Mutational analysis of a nanobody against a Bacillaceae cytosolic protein

The target was a cytosolic protein from Bacillaceae, possibly a single domain of it: MEVGTLKLFARFRNSCETNEGHGDADLRTHYYRANKDTLFVTVEGIIKKRKGTVITDSSKERGEIAADITNPFASFLIATIVTVRPFETAVDFHLSTERFSPLGNYPALKKVILELYEELDKAHTYIGAGKNAE

The starting nanobody, numbered sequentially like the target, was: QVQLQESGGGLVQAGGSLRLSCAASGNIIRYFPNGWYRQAPGKERELVAGILRSGKTDYADSVKGRFTISRDNAKNTVYLQMNSLKPEDTAVYYCAVIKYGTVLDPGGPAYWGQGTQVTVSS

The two are predicted to dock like this:
Amino acid sequence: MEVGTLKLFARFRNSCETNEGHGDADLRTHYYRANKDTLFVTVEGIIKKRKGTVITDSSKERGEIAADITNPFASFLIATIVTVRPFETAVDFHLSTERFSPLGNYPALKKVILELYEELDKAHTYIGAGKNAE
Amino acid sequence: QVQLQESGGGLVQAGGSLRLSCAASGNIIRYFPNGWYRQAPGKERELVAGILRSGKTDYADSVKGRFTISRDNAKNTVYLQMNSLKPEDTAVYYCAVIKYGTVLDPGGPAYWGQGTQVTVSS
């Protein structure tokens, strides 16, 4: 890490993301029984309703939504919606911040992602987490 | 799939200038920190200039004051303006998209370009 690393970049412990093989079971990709277009609208709505959040880019074609978040602190959210099979659609989140905190930002970033998944799980038939999930 | 493509390298005399460009597919330049790395023969690849999503920049001491990293989000392109070039700047220059680190994984380059040769003659 320290070789070839600039000072401003040395502390990149300021993100939280989901993926299929994530070591933290809470952060494994969620899958839903819905088509991509329907799920995209729902995810966009959930993000838009979150107080202090502004969508900065939205593309149904790419299955991507990007948003600036201010609560609990300034951060940047990327949601990715990808069709795996008919009526089997994956949603992933990536949340990052440039905020300095000597105590770290990860628990707060994780909490936001879990809140988003909680809302999404209520809105659509959740069918599982990543294939490495127990 | 993410693709990064550098351009603007070449041969230049000491004291001269070059501007490197890195074009990306998709929006990854906008979403993540970006950096320019270089690798001289027999040396490890090193990050010489970086730009955060916010636009904050940082530079290696060896290039500070001579190199300027910038980004054009509308063109999905990152640049490296290199002025007052020295023979010691001779290297292959790579652009990269840098993911922020997590508690579980340190961050670092996630996607690389193919590289562009910069040669500074004395």

All structures were modelled, and each effect on binding rests on a computed score rather than an experiment.

Trial 1. Mutating binder Arg30 to Tyr and Ile51 to Leu was expected to give a far weaker binder than the starting design, the initial reference. Arg30 in CDR1 had only grazed target Thr56 and Asp57, and Ile51 in CDR2 target Phe9. The variant could not be placed reliably, a loss these marginal contacts did not readily explain.

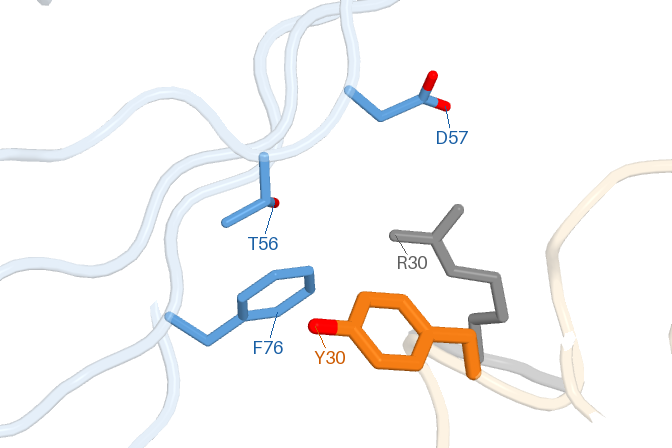
Arg30 to Tyr overlaid on the reference pose, with the old side chain gray, the new one orange and target Thr56, Asp57 and Phe76 blue. Throughout, dashed lines are the polar contacts of just the one model drawn; the text counts only contacts that most of the models share.

Trial 2. The CDR2 mutations Gly50 to Ser and Arg53 to Gly were predicted to be strongly deleterious. Gly50 had lightly touched target Leu6 and Phe9, while Arg53 had formed a salt bridge with target Asp68, packed against Phe76 and hydrogen-bonded to Glu98 through its backbone. No dependable binding mode remained. Glycine can supply neither charge nor side-chain packing, a plausible cause, although the serine may have contributed.

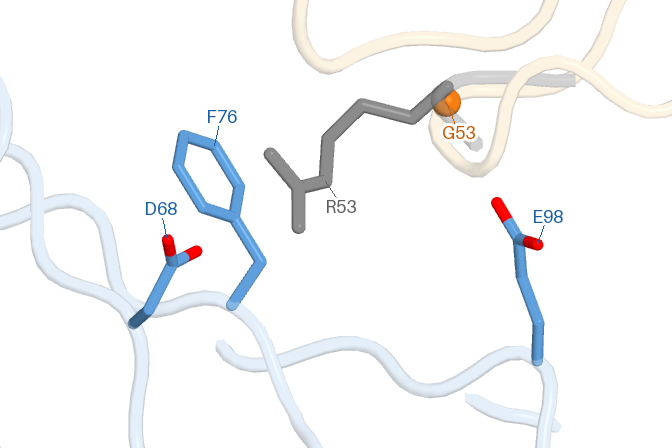
Arg53 to Gly overlaid on the reference pose, with target Asp68, Phe76 and Glu98.

Trial 3. Arg53 to Tyr, combined with Tyr100 to Glu in CDR3, was far inferior by the score. Binder Tyr100 had rested on target Ser96 and Glu98, with hydrogen bonds to Glu98 and Ser15. The new complex was too uncertain to interpret, but tyrosine at 53 could not preserve the salt bridge, and glutamate at 100 may have reached too near the target's acidic Glu98.

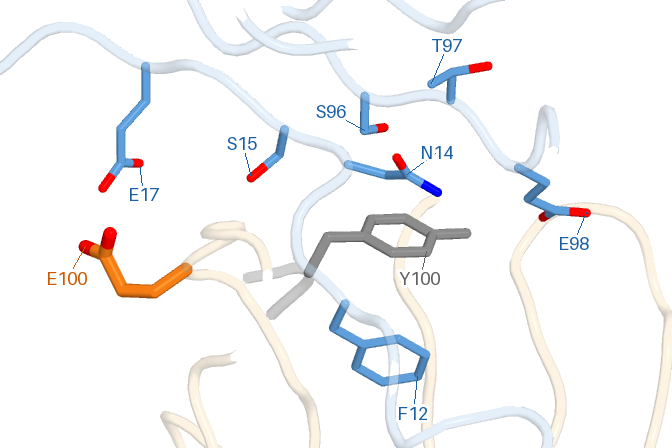
Tyr100 to Glu overlaid on the reference pose, with target residues including Ser15, Ser96 and Glu98.

Trial 4. Tyr31 to Arg in CDR1 and Thr102 to Asn in CDR3 were together expected to hurt considerably. Binder Tyr31 had hydrogen-bonded to target Asp57 and lain across Glu64, Ala66, Phe76 and Ile78, while Thr102 had contacted target Ser15. No credible pose was found. A flexible, charged arginine probably suited this partly hydrophobic strand surface less than a flat ring did.

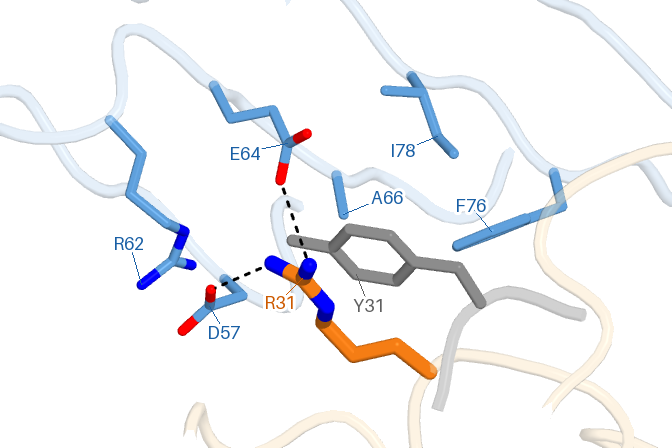
Tyr31 to Arg, with target Asp57, Glu64, Ala66, Phe76 and Ile78.

Trial 5. A much weaker binder was also expected from Tyr31 to His with Gly50 to Ala. Histidine is aromatic but smaller and more polar than tyrosine, and may not have spanned both target Asp57 and the hydrophobic patch. Alanine added a methyl group near target Leu6 and Phe9. Without a trustworthy pose, neither explanation could be checked.

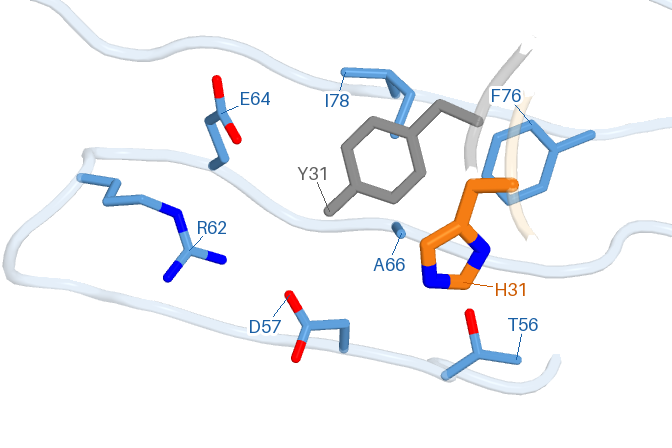
Tyr31 to His, with target Asp57, Ala66, Phe76 and Ile78.

Trial 6. Ile28 to Val with Tyr100 to Asp was predicted to be beneficial, and the variant became the reference. Position 28 in CDR1 made no lasting target contact in either form. Asp100 hydrogen-bonded to target Ser15 and gave up the tyrosine's contacts with Ser96 and Glu98. The pose shifted, bringing binder Asp58 and Val103 against target Phe9 and taking Val103 off target Tyr106. Being shorter than glutamate, aspartate may have reached Ser15 while avoiding Glu98, though its effect was not isolated.

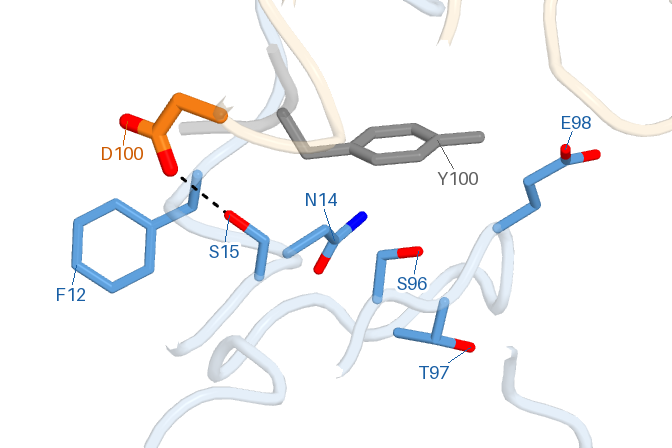
Tyr100 to Asp, with target residues including Ser15, Ser96 and Glu98.

Trial 7. In CDR2, Ser54 to Asn with Tyr59 to Gly scored far below the new reference. Binder Ser54 had hydrogen-bonded to target Glu98 through both backbone and side chain, whereas Tyr59 had merely brushed target Thr5 and Leu6. The variant's placement was unresolved. Asparagine may have disturbed the compact serine geometry, or glycine may have loosened the binder's strand.

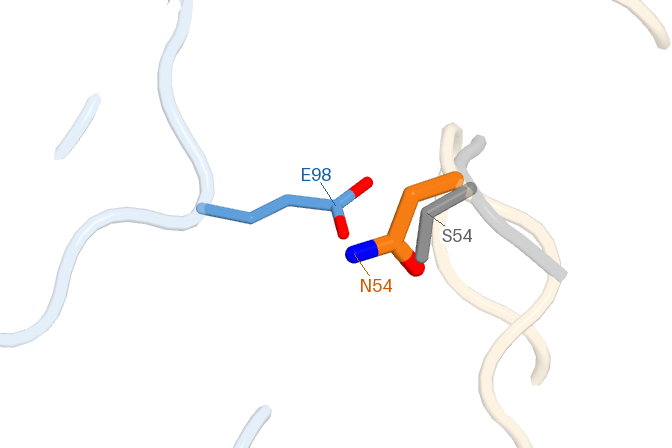
Ser54 to Asn overlaid on the reference pose, with target Glu98.

Trial 8. Gly50 to Phe and Tyr59 to Glu were jointly predicted to be highly deleterious. Both binder positions had only skirted the target's N-terminal loop, and the variant had no well-defined pose. Since every substitution at 50 so far had accompanied a loss, there may have been no room for a side chain there.

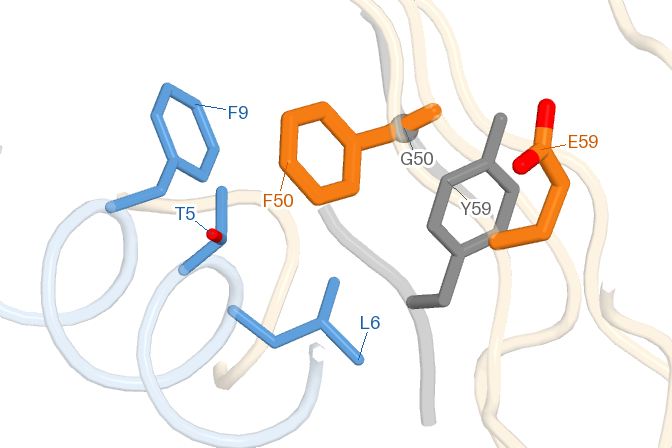
Gly50 to Phe and Tyr59 to Glu, with target Thr5, Leu6 and Phe9.

Trial 9. Tyr31 to His and Gly50 to Ala, now applied to the Asp100 reference, were again expected to hurt greatly. Binder Tyr31 had kept its bond to target Asp57 and its packing on Ala66, Phe76 and Ile78. The variant could not be positioned with confidence, suggesting that the shifted pose had not relaxed the demands on this pair.

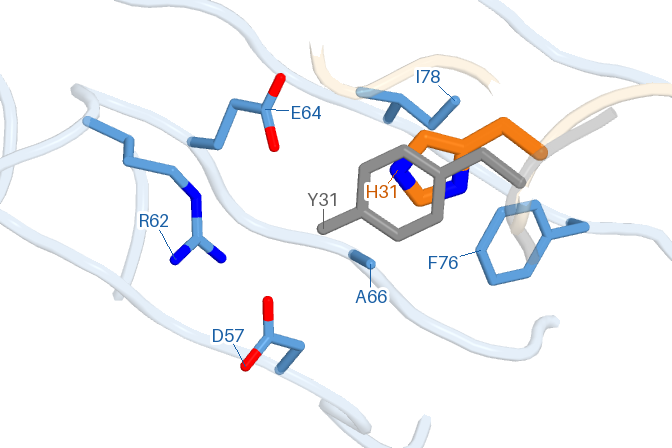
Tyr31 to His, with target residues including Asp57, Phe76 and Ile78.

Trial 10. Tyr31 to Gln with Gly50 to Leu was markedly inferior by the score, and its binding mode was undetermined. Glutamine can donate a hydrogen bond but has no ring to cover target Phe76 and Ile78. Leucine, meanwhile, may have crowded the glycine site beside target Leu6 and Phe9.

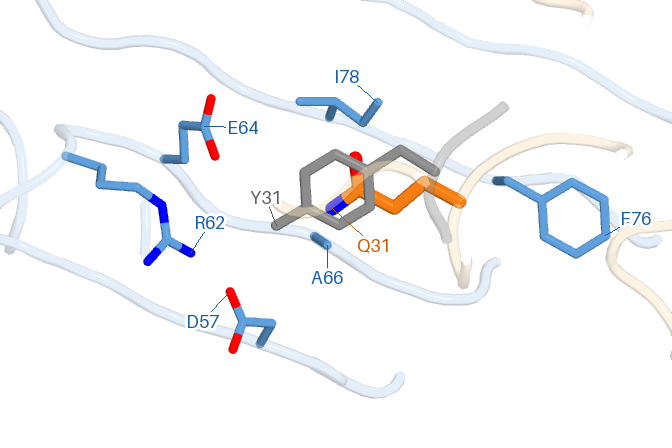
Tyr31 to Gln, with target Asp57, Ala66, Phe76 and Ile78.

Trial 11. The variant carrying Phe32 to Arg and Thr102 to Asn was expected to be a much weaker binder. Phe32 in CDR1 had packed against target Ile78 and His94, and Thr102 in this reference against target Arg11 and Asn14. No reliable complex emerged. Placing a charge against Ile78 was a likely cost, though not separable from the second mutation.

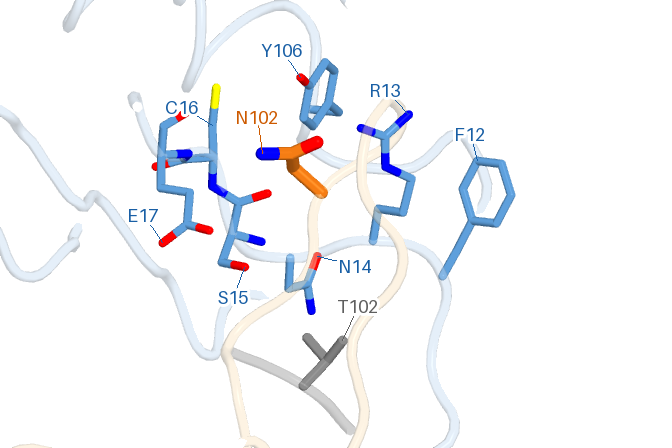
Thr102 to Asn overlaid on the reference pose, with target residues including Phe12, Arg13, Asn14 and Ser15.

Trial 12. Arg30 to Met and Ser54 to Asp were predicted to be severely deleterious as a pair. In the reference, binder Arg30 formed a salt bridge with target Asp57, despite the like charge of target Arg62 nearby. Methionine could not keep that bridge, and aspartate at 54 would face target Glu98 with a repelling charge. Either could explain why no convincing pose was obtained.

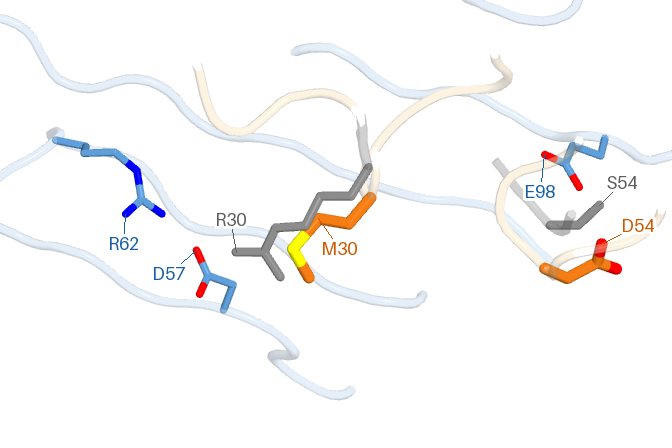
Arg30 to Met and Ser54 to Asp, with target Asp57, Arg62 and Glu98.

Trial 13. Lys99 to Gln with Gly101 to Met, both in CDR3, was expected to hurt. Gln99 retained the backbone hydrogen bond to target His94 but lost the lysine's packing there and its salt bridge with Glu17. Met101 packed on target Phe9 and Arg11 in place of the glycine's backbone bond to Ser15, while binder Asp58 and Val103 left Phe9. The new packing apparently did not repay these losses.

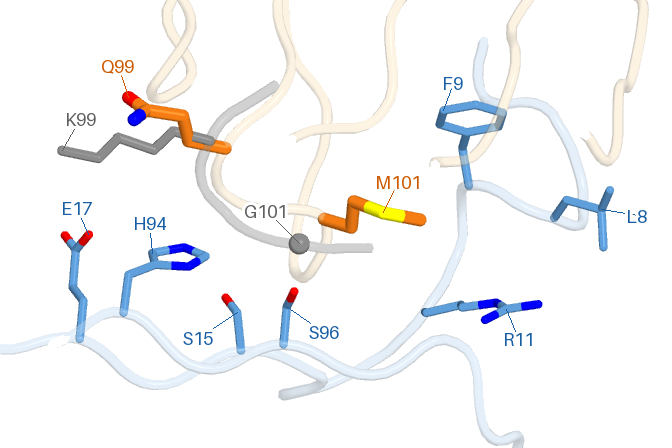
Lys99 to Gln and Gly101 to Met, with target residues including Phe9, Arg11, Ser15, Glu17 and His94.

Trial 14. Phe32 to Glu with Asp58 to Pro proved far inferior by the score. Asp58 in CDR2 had hydrogen-bonded to the backbone of target Leu6, Lys7 and Leu8 and packed on Thr5, Leu6 and Phe9. Proline has no carboxylate to accept such bonds, and glutamate at 32 offered a charge to target Ile78. The model settled on no clear arrangement.

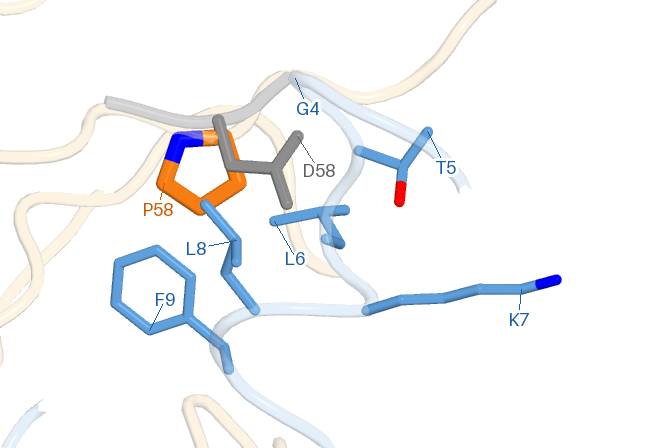
Asp58 to Pro overlaid on the reference pose, with target residues Gly4 to Phe9.

Trial 15. The CDR3 mutations Thr102 to Asn and Leu104 to Gly were predicted to be neutral, and the reference was kept. Asn102 exchanged the threonine's contacts with target Arg11 and Asn14 for packing on Phe9 and Ala10 and a hydrogen bond to the Phe12 backbone. Gly104 lost the leucine's contact with target Phe9, so gains and losses may have cancelled. This tolerance of Asn102 pointed to Arg31 and Arg32 as the likelier liabilities in trials 4 and 11.

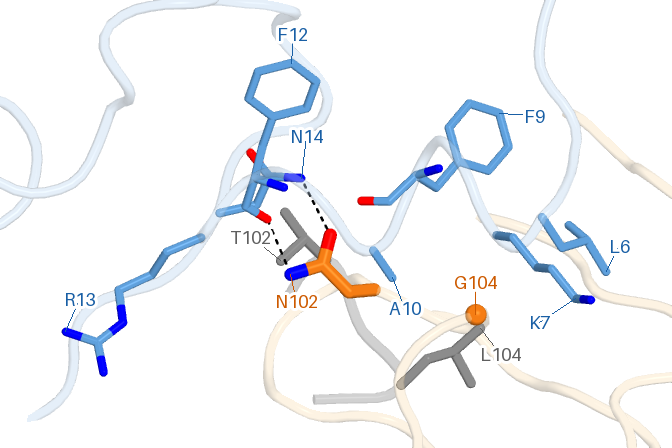
Thr102 to Asn and Leu104 to Gly, with target residues including Phe9, Ala10 and Phe12.

Trial 16. Tyr59 to Met with Lys99 to Phe was expected to yield a far weaker binder, and its pose was uncertain. Binder Tyr59 had little target contact to lose, though it may have supported the fold. Phenylalanine at 99, like glutamine before it, could not pair with target Glu17, again suggesting a need for positive charge.

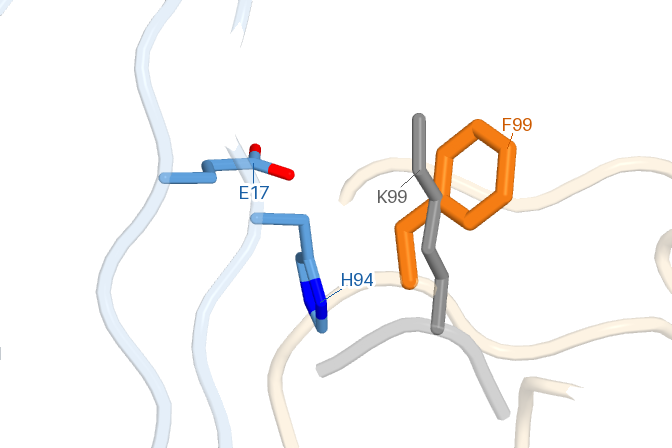
Lys99 to Phe, with target Glu17 and His94.

Trial 17. A strongly deleterious effect was predicted for Tyr31 to Lys with Ile98 to Tyr. Lysine might complement target Asp57 but could not reproduce the ring's packing, and tyrosine may have been too bulky where Ile98 in CDR3 had met target Phe9. No secure placement was found to distinguish these possibilities.

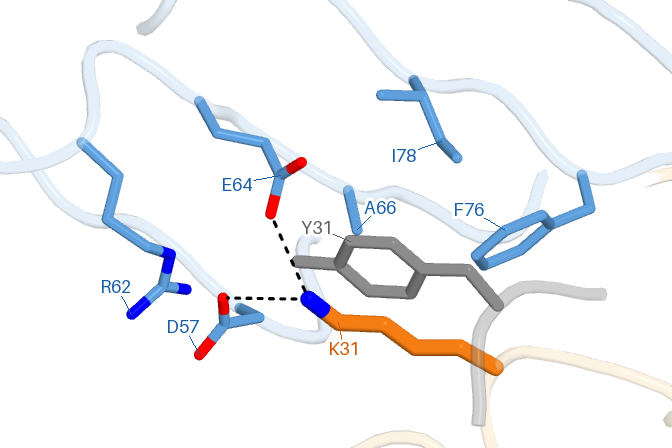
Tyr31 to Lys, with target Asp57, Glu64, Phe76 and Ile78.

Trial 18. Leu104 to Gly with Asp105 to Pro was expected to give a far stronger binder, and this variant became the reference. Gly104 gave up target Phe9 and only grazed Ala10, but Pro105 packed on target Arg13, where the aspartate had made no persistent contact. Binder Tyr31 regained target Glu64, Asp58 packed on target Lys7, and Lys99 added a backbone bond to target Ser15. Gly104 had brought no net gain in trial 15, so proline, perhaps reshaping the loop with its flexible neighbour, was the likelier driver, though it was never tested alone.

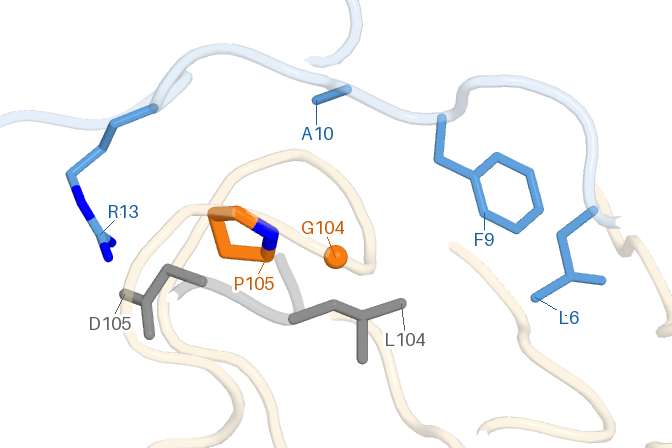
Leu104 to Gly and Asp105 to Pro, with target Leu6, Phe9, Ala10 and Arg13.

The best design overall carried Ile28 to Val, Tyr100 to Asp, Leu104 to Gly and Asp105 to Pro. It was far superior to the start by the score, with an interface modelled at moderate confidence.

Its sequence was: QVQLQESGGGLVQAGGSLRLSCAASGNVIRYFPNGWYRQAPGKERELVAGILRSGKTDYADSVKGRFTISRDNAKNTVYLQMNSLKPEDTAVYYCAVIKDGTVGPPGGPAYWGQGTQVTVSS

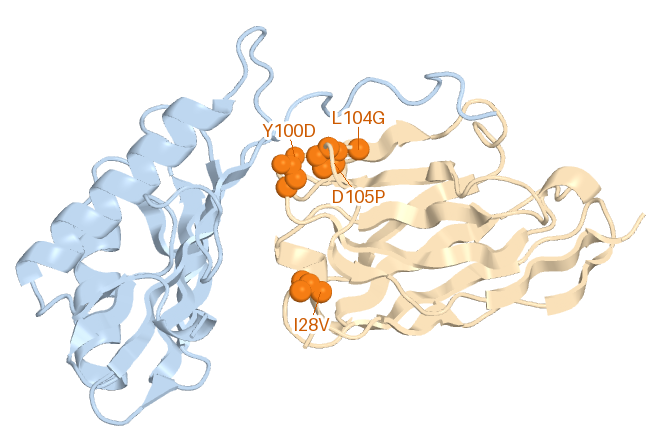
The final complex, with the target pale blue, the binder pale orange and the side chains that differ from the start as orange spheres.

Because all mutations came in pairs, preferences at single positions remained inferences. Against the target's strands, the predictions favored aromatic binder residues, with Tyr31 covering Ala66, Phe76 and Ile78 while bonding to Asp57 and Glu64, and Phe32 resting on Ile78 and His94. They also favored positive charges at binder positions 30, 53 and 99, opposite target Asp57, Asp68 and Glu17. Against the target's loops, they favored short polar side chains, with binder Ser54 at Glu98, Asp58 at the Lys7 backbone and Asp100 at Asn14 and Ser15, together with the Gly104 and Pro105 pair that set proline against target Arg13. The changes they disfavored were replacing the CDR1 aromatics with polar or charged residues, removing the salt bridges or Asp58, crowding target Glu98 with another acid, and substituting Gly50 or Tyr59 despite their slight contact with the target.